# Fitting a nanobody to an anti-sigma factor antagonist

How can a binder cover a greasy helical surface while satisfying the polar groups around it? This site, on an anti-sigma factor antagonist from Spirochaetota, sets leucine, isoleucine, valine and phenylalanine beside serines and charged residues. Burying hydrocarbon is favorable, but burying a polar group without a partner is costly.

Target sequence: MEEVMGLQTEKKGDIVIIYLQGRLDVHKSLEVEQDINEIIEKGEKNIIFNLKELSYLSSSGLRVFIATLRKLKEINGLLKIAEIQANVAKIFKIVEFDDIFEMYNTTEEALKSF

Starting nanobody: EVQLVESGGGQVETGGSLRLSCQASGSIDSILLIAWFRQRPGKEREFVATIVFMLDIQTYGSSVKGRFTISRDNAKSTVYLQMNSLKPEDTAVYYCYAFSEFGESWGQGTQVTVSS

The predicted pose of the binder on its target:
Amino acid sequence: MEEVMGLQTEKKGDIVIIYLQGRLDVHKSLEVEQDINEIIEKGEKNIIFNLKELSYLSSSGLRVFIATLRKLKEINGLLKIAEIQANVAKIFKIVEFDDIFEMYNTTEEALKSF
Amino acid sequence: EVQLVESGGGQVETGGSLRLSCQASGSIDSILLIAWFRQRPGKEREFVATIVFMLDIQTYGSSVKGRFTISRDNAKSTVYLQMNSLKPEDTAVYYCYAFSEFGESWGQGTQVTVSS
Repeated sequence: MEEVMGLQTEKKGDIVIIYLQGRLDVHKSLEVEQDINEIIEKGEKNIIFNLKELSYLSSSGLRVFIATLRKLKEINGLLKIAEIQANVAKIFKIVEFDDIFEMYNTTEEALKSF
Repeated sequence: EVQLVESGGGQVETGGSLRLSCQASGSIDSILLIAWFRQRPGKEREFVATIVFMLDIQTYGSSVKGRFTISRDNAKSTVYLQMNSLKPEDTAVYYCYAFSEFGESWGQGTQVTVSS
């Protein structure tokens, strides 16, 4: 398993699970975006964001989700979201982001959906 | 901070059209998306439409899909909601909403009344 500094990841076949944890505030979002971009540049194009341990999402954090989706679409890749906590999901539900992002209650469901 | 000002509300007959405007000011470069919500009499505020700038995507609530169109004029820092084939059920206060670096921002709302 290859790591990108600071991010916990897991590879299952040609799918990479990226674990986003804690608070995705302005500062953390910059680091996380850079790490995600390195993963994609290494050729990974099927990504699950596991949000089980993500407790807070800023607008800069949401931008990371949007930017990653855009980047993956440009290379015919896919982004899926798994295990979002209710407080973080509030932002996604207000504007019905489930029409934009593929969201799953479990990582297993997300894996099977590829 | 982001400030939002809605305009274009009013009274229109069933089957008519109206265009709402939402002008953004302040830290507008930090805006990720702009959306419209509405609050019908006796109901909770509900999603109408959104435009996500970076993705070039617009989405719509099921009750307005095919009748309403959200669009943006970057030169005027303005987002529009074109409302066609209006029904009495569309009578509501329409709110502009922005999600930006500073969190959520809401306009004060504009009344749309669709008469029979």

All structures and outcomes here come from computation rather than measurement. Numbering is sequential along each chain, without an antibody scheme. Each candidate is made from the current lead and compared with it.

## Candidate 1

Problem: Does Thr59Tyr + Tyr97Phe compromise recognition of the target?

Solution: Yes, predicted recognition is compromised. In CDR2, Thr59 packs against the target's Asp99 and Ile100, whereas tyrosine keeps only Asp99. Binder residue 97, in CDR3, touches the target's Ile94 and Val95 with either ring. The lost hydrophobic contact may explain the decline.

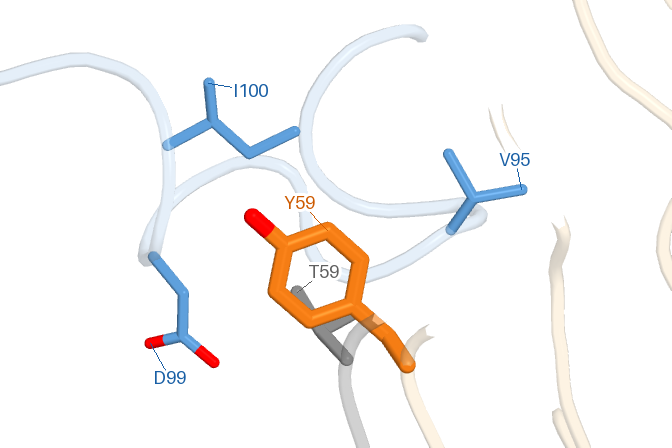
Thr59Tyr near target Val95, Asp99 and Ile100, with the old side chain gray, the new one orange and target residues blue. Only one of the repeated predictions is pictured each time, with dashes for its possible hydrogen bonds; the text follows the consensus of the predictions, so the two can differ.

## Candidate 2

Problem: Does Thr50Leu + Glu101Asp bind the target better or worse than the current lead?

Solution: Neither; predicted binding is about the same. Leucine extends CDR2 position 50 from grazing target Val95 to packing on Val95 and Phe97. In CDR3, aspartate still hydrogen-bonds to target Ser59 and adds a salt bridge with Arg63. The extra contacts bring no net benefit, and neither change is kept.

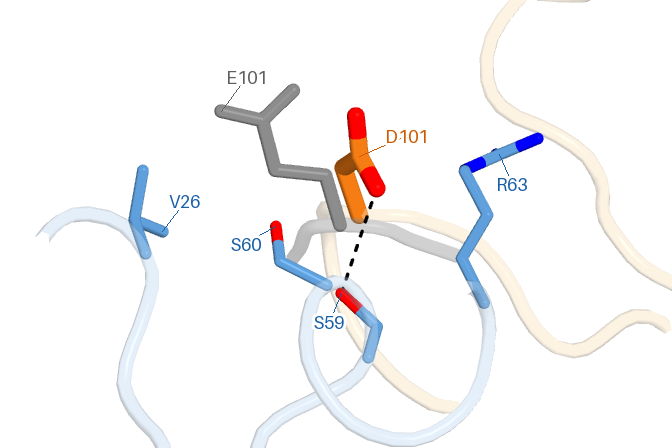
Glu101Asp near target Ser59, Ser60 and Arg63.

## Candidate 3

Problem: Does Leu32Ser + Ser100Asn leave binding unchanged?

Solution: No, predicted binding falls sharply. Originally, Leu32 in CDR1 rests against target Arg63, and Ser100 in CDR3 makes a backbone hydrogen bond to target Ser59. The candidate cannot be placed reliably, so its contacts are unknown. Serine may be too small and polar to replace leucine's packing.

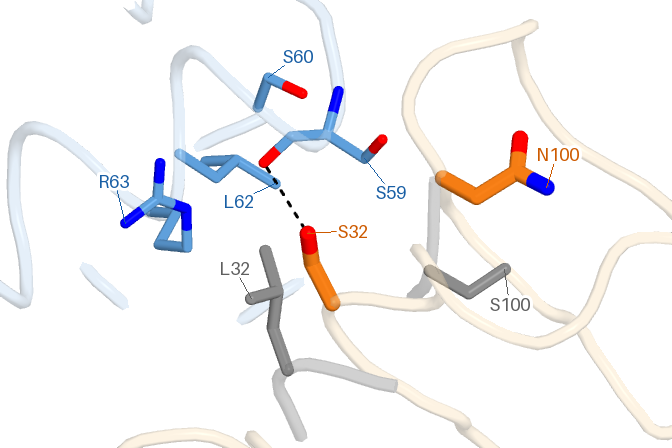
Leu32Ser + Ser100Asn near target Ser59, Leu62 and Arg63.

## Candidate 4

Problem: Would Leu33Tyr + Glu104Arg be preferred over the current lead?

Solution: Yes, it is predicted to bind better and becomes the current lead. Tyr33 in CDR1 covers target Val95 and Phe97, as leucine does. Glu104 in CDR3 only grazes target Ile94, and arginine finds no lasting partner. Binder Thr59 gains a hydrogen bond to the target's Val95 backbone, while Tyr97 leaves Val95 and Glu101 loses its backbone bond to target Ser59. The larger ring may reseat the binder, though either change could contribute.

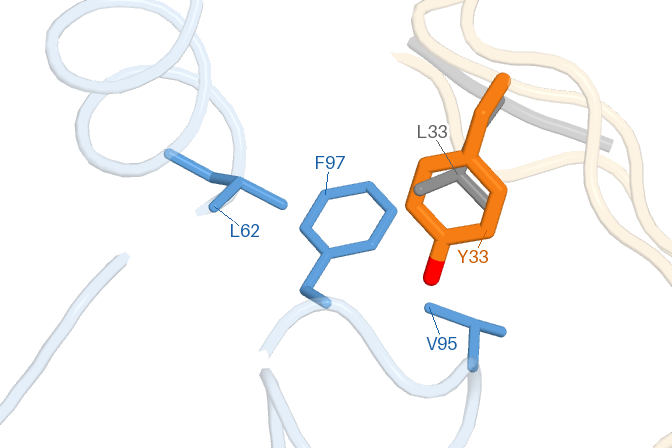
Leu33Tyr near target Leu62, Val95 and Phe97.

## Candidate 5

Problem: Does Phe99Leu + Gly103Pro strengthen, weaken or preserve binding?

Solution: It greatly weakens it, by this estimate. Phe99 in CDR3 packs on target Ser59 and Leu62, but leucine reaches only Ser59. Proline loses glycine's glancing contact with Ser59, and the current lead's salt bridge from Glu101 to target Arg63 disappears. Proline's restricted backbone may distort the loop.

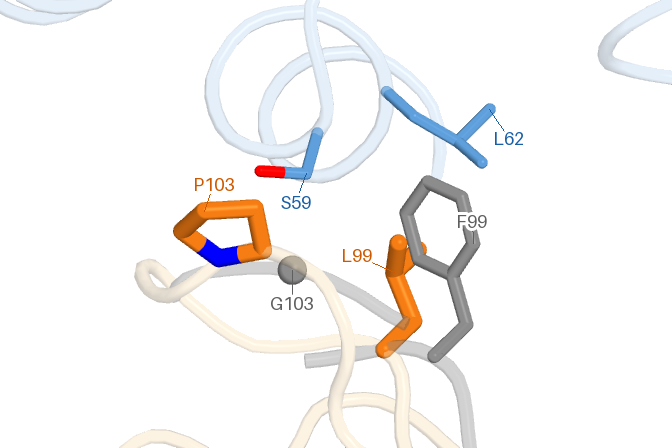
Phe99Leu + Gly103Pro near target Ser59 and Leu62.

## Candidate 6

Problem: Tighter or looser binding after Tyr33Leu + Phe99Tyr?

Solution: Looser, as modelled. Both positions keep their target partners: Val95 and Phe97 for residue 33, Ser59 and Leu62 for residue 99. Binder Tyr97 regains target Val95, but Thr59 loses its hydrogen bond there. This reversal suggests that Tyr33 supports that bond indirectly.

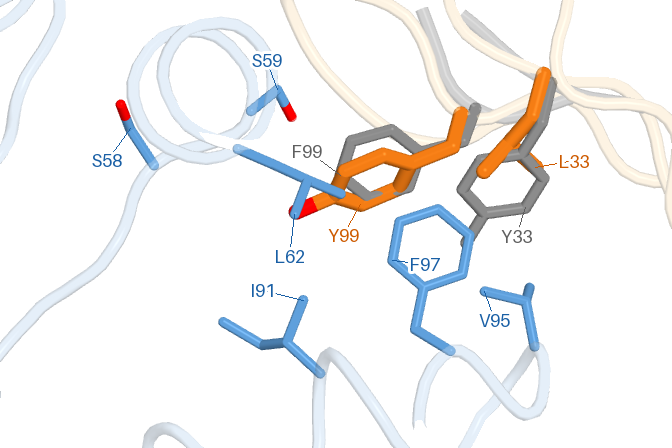
Tyr33Leu + Phe99Tyr near target Ser59, Leu62, Val95 and Phe97.

## Candidate 7

Problem: Does Ala35Arg + Phe99Lys compromise recognition?

Solution: Yes, severely, according to the prediction, and no trustworthy pose emerges. Ala35 in CDR1 just brushes target Val95, so arginine may force bulk and charge against a nonpolar patch. Lysine replaces the ring on target Ser59 and Leu62 with another positive charge, possibly unwelcome near Arg63.

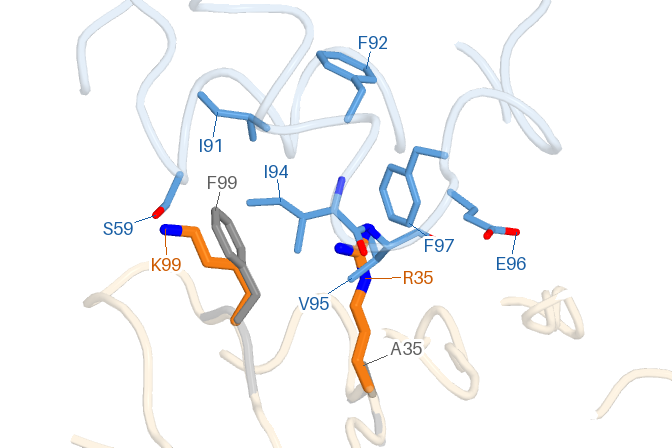
Ala35Arg + Phe99Lys, laid onto the current lead's pose, near target Ser59, Ile94 and Val95.

## Candidate 8

Problem: Is Ile57Val + Phe99Glu a better or worse binder than the current lead?

Solution: Better; predicted binding improves, and both changes carry forward. The smaller valine in CDR2 still packs on target Ile100. Glu99 trades ring packing on target Ser59 and Leu62 for a hydrogen bond to Ser59, and Glu101 gains a backbone bond to target Ser60. A carboxylate plausibly suits this polar edge, though valine's share is unknown.

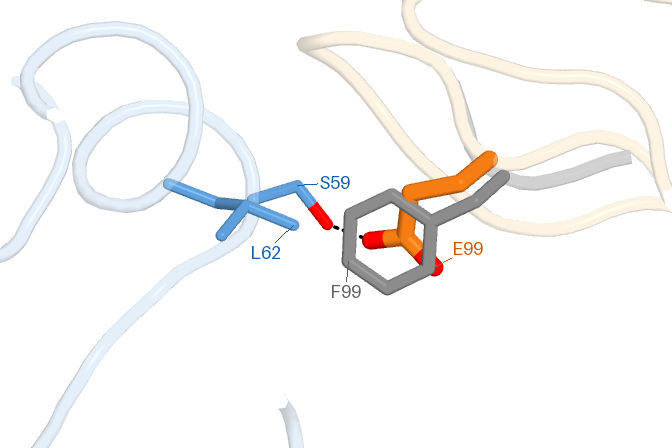
Phe99Glu near target Ser59 and Leu62.

## Candidate 9

Problem: Does Tyr33Phe + Ala35Leu leave binding unchanged?

Solution: No, computed binding drops steeply. Phe33 adds target Leu62 and Ile66 to tyrosine's partners, and Leu35 packs on Val95, which alanine hardly reaches. Yet binder Thr59 loses its hydrogen bond to Val95. The added bulk or the missing hydroxyl may shift the fit.

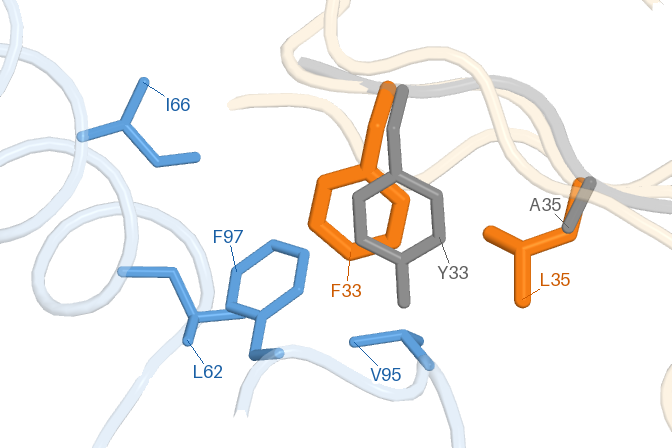
Tyr33Phe + Ala35Leu near target Leu62, Ile66, Val95 and Phe97.

## Candidate 10

Problem: Would Glu99Ile + Ser100Tyr be preferred for engaging the target?

Solution: No, the current lead is predicted to bind far better. Isoleucine exchanges the hydrogen bond to target Ser59 for packing on Leu62 and Val95, while residue 100 skims Ser59 either way. Tyr33 gains a bond to the target's Val95 backbone, but Thr59 loses its own, Phe47 leaves Val95 and Val52 leaves target Phe97. The new packing seems to disturb the wider interface.

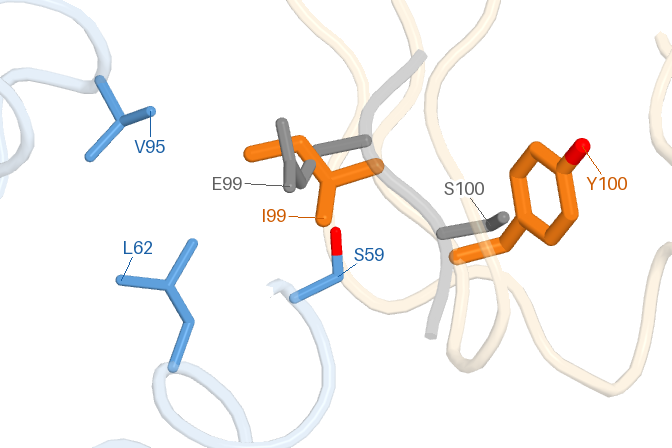
Glu99Ile + Ser100Tyr near target Ser59, Leu62 and Val95.

## Candidate 11

Problem: Is Leu32Val + Tyr33His expected to strengthen, weaken or preserve binding?

Solution: It is expected to weaken it greatly, and the pose is uncertain. In the current lead, Leu32 lies on target Leu62 and Arg63, and Tyr33 on Val95 and Phe97. Shorter valine and more polar histidine may cover this surface poorly.

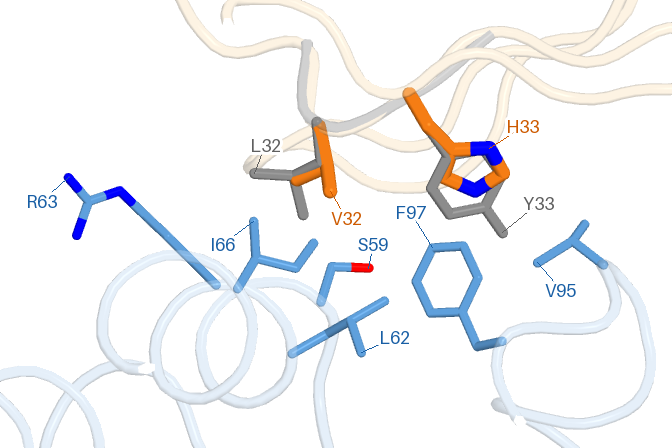
Leu32Val + Tyr33His, laid onto the current lead's pose, near target Leu62, Arg63, Val95 and Phe97.

## Candidate 12

Problem: Tighter or looser binding after Ser30Thr + Val57Ala?

Solution: Tighter, by prediction, making this the current lead. CDR1 residue 30 has no consistent target contact in either form, and alanine retreats from valine's packing to the edge of target Ile100. Glu101 gains a backbone-to-backbone hydrogen bond with target Ser60. The binder may settle differently, but the changed residues' own contacts do not explain the gain.

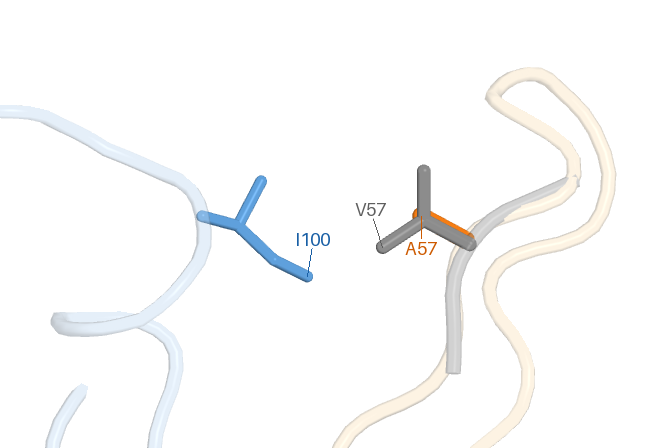
Val57Ala near target Ile100.

## Candidate 13

Problem: Does Ala57Gly + Glu101Asp compromise recognition?

Solution: Yes, predicted recognition suffers badly. Glycine gives up the faint contact with target Ile100 and may loosen CDR2. Shorter aspartate keeps the salt bridge to target Arg63 but loses the packing on it and the backbone bonds to Ser60. Candidate 2 tolerates aspartate, so any cost probably depends on context, including those newer bonds.

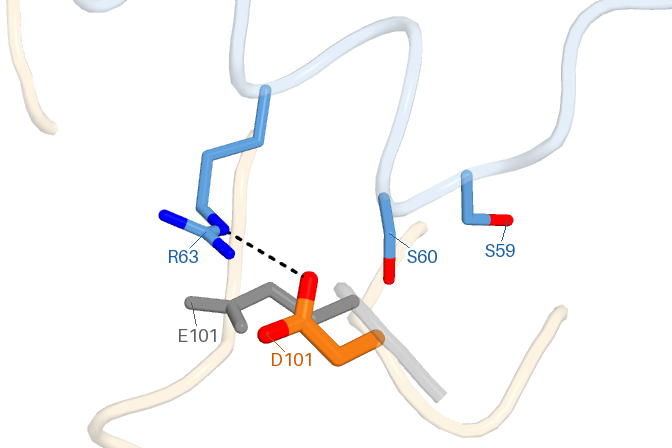
Glu101Asp near target Ser59, Ser60 and Arg63.

## Candidate 14

Problem: Does Tyr33Met + Leu55Ile bind better or worse than the current lead?

Solution: Much worse, in the model. Methionine retains target Val95 and Phe97 but lacks tyrosine's flat ring. In CDR2, Leu55 spans target Ile66, Leu69 and Arg70, whereas isoleucine, branching nearer the backbone, misses Leu69. Either loss of shape could be responsible.

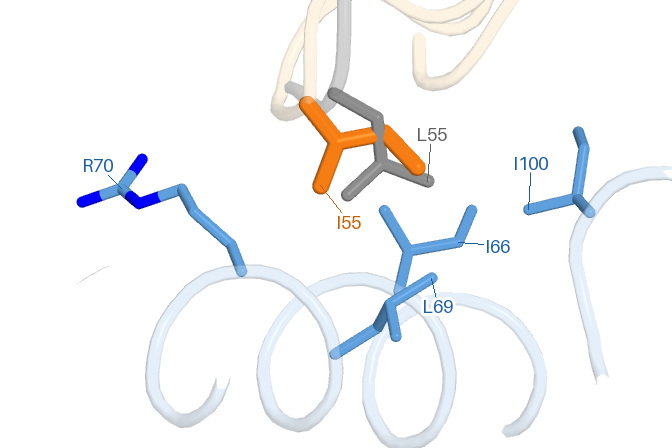
Leu55Ile near target Ile66, Leu69 and Arg70.

## Candidate 15

Problem: Does Val52Met + Ala57Leu leave binding unchanged?

Solution: No, predicted binding goes far down, with no dependable pose. Val52 in CDR2 nestles against target Ile66 and Phe97, and Ala57 borders target Ile100. Enlarging both may crowd the loop, although earlier leads accommodate isoleucine at 57.

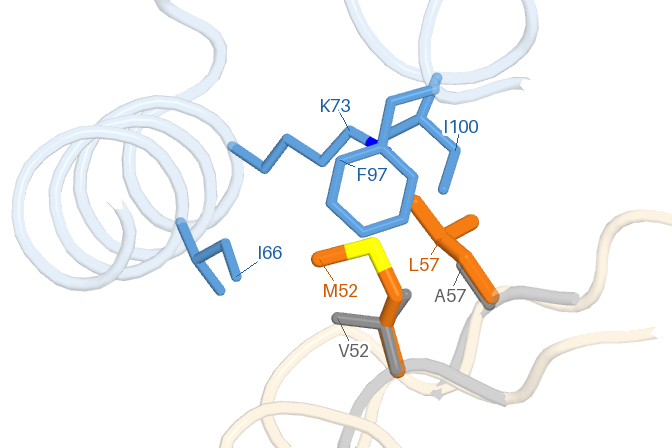
Val52Met + Ala57Leu, laid onto the current lead's pose, near target Ile66, Phe97 and Ile100.

## Candidate 16

Problem: Would Tyr33Phe + Thr59His be preferred over the current lead?

Solution: No, the current lead's predicted binding is far stronger. Phe33 keeps target Val95 and Phe97. His59 hydrogen-bonds to target Glu96 and Asp99 but forfeits threonine's bond to the Val95 backbone and its packing on Ile100. Bonds to acidic side chains may be a poor substitute, and losing tyrosine's hydroxyl could also matter.

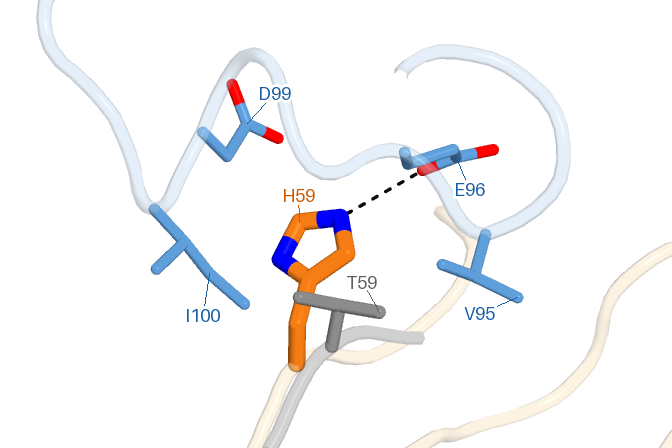
Thr59His near target Val95, Glu96, Asp99 and Ile100.

## What this target wants

The best design is candidate 12, carrying Ser30Thr + Leu33Tyr + Ile57Ala + Phe99Glu + Glu104Arg. Its interface is modelled with confidence, and its predicted binding far exceeds the starting nanobody's.

Final sequence: EVQLVESGGGQVETGGSLRLSCQASGSIDTILYIAWFRQRPGKEREFVATIVFMLDAQTYGSSVKGRFTISRDNAKSTVYLQMNSLKPEDTAVYYCYAESEFGRSWGQGTQVTVSS

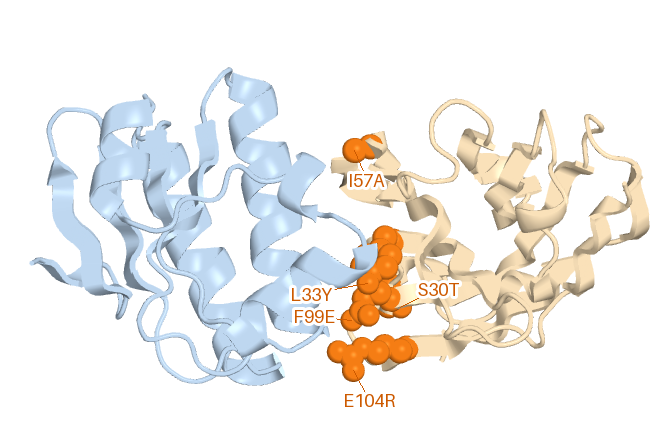
The final complex, target pale blue and binder pale orange, with side chains that differ from the start as orange spheres.

Because the changes come in pairs, individual preferences are inferences. The predictions favor fitted hydrophobic cover: Tyr33 over target Val95 and Phe97, framework Phe37 and Phe47 along target Ile94 to Glu96, and Val52, Met54 and Leu55 around target Ile66. Leu32 rests on target Arg63.

They also favor well-placed polar partners. Binder Thr59 bonds to the target's Val95 backbone, Glu99 and the Ser100 backbone engage target Ser59, and Glu101 holds target Ser60 and Arg63.

Small side chains appear to suit binder positions 35 and 57, though the candidate with glycine at 57 fares badly. The predictions discourage shrinking Leu32, replacing Tyr33, putting rings at 59, making 99 hydrophobic or positive, and placing proline at 103. Above all, they disfavor extra packing that costs established hydrogen bonds.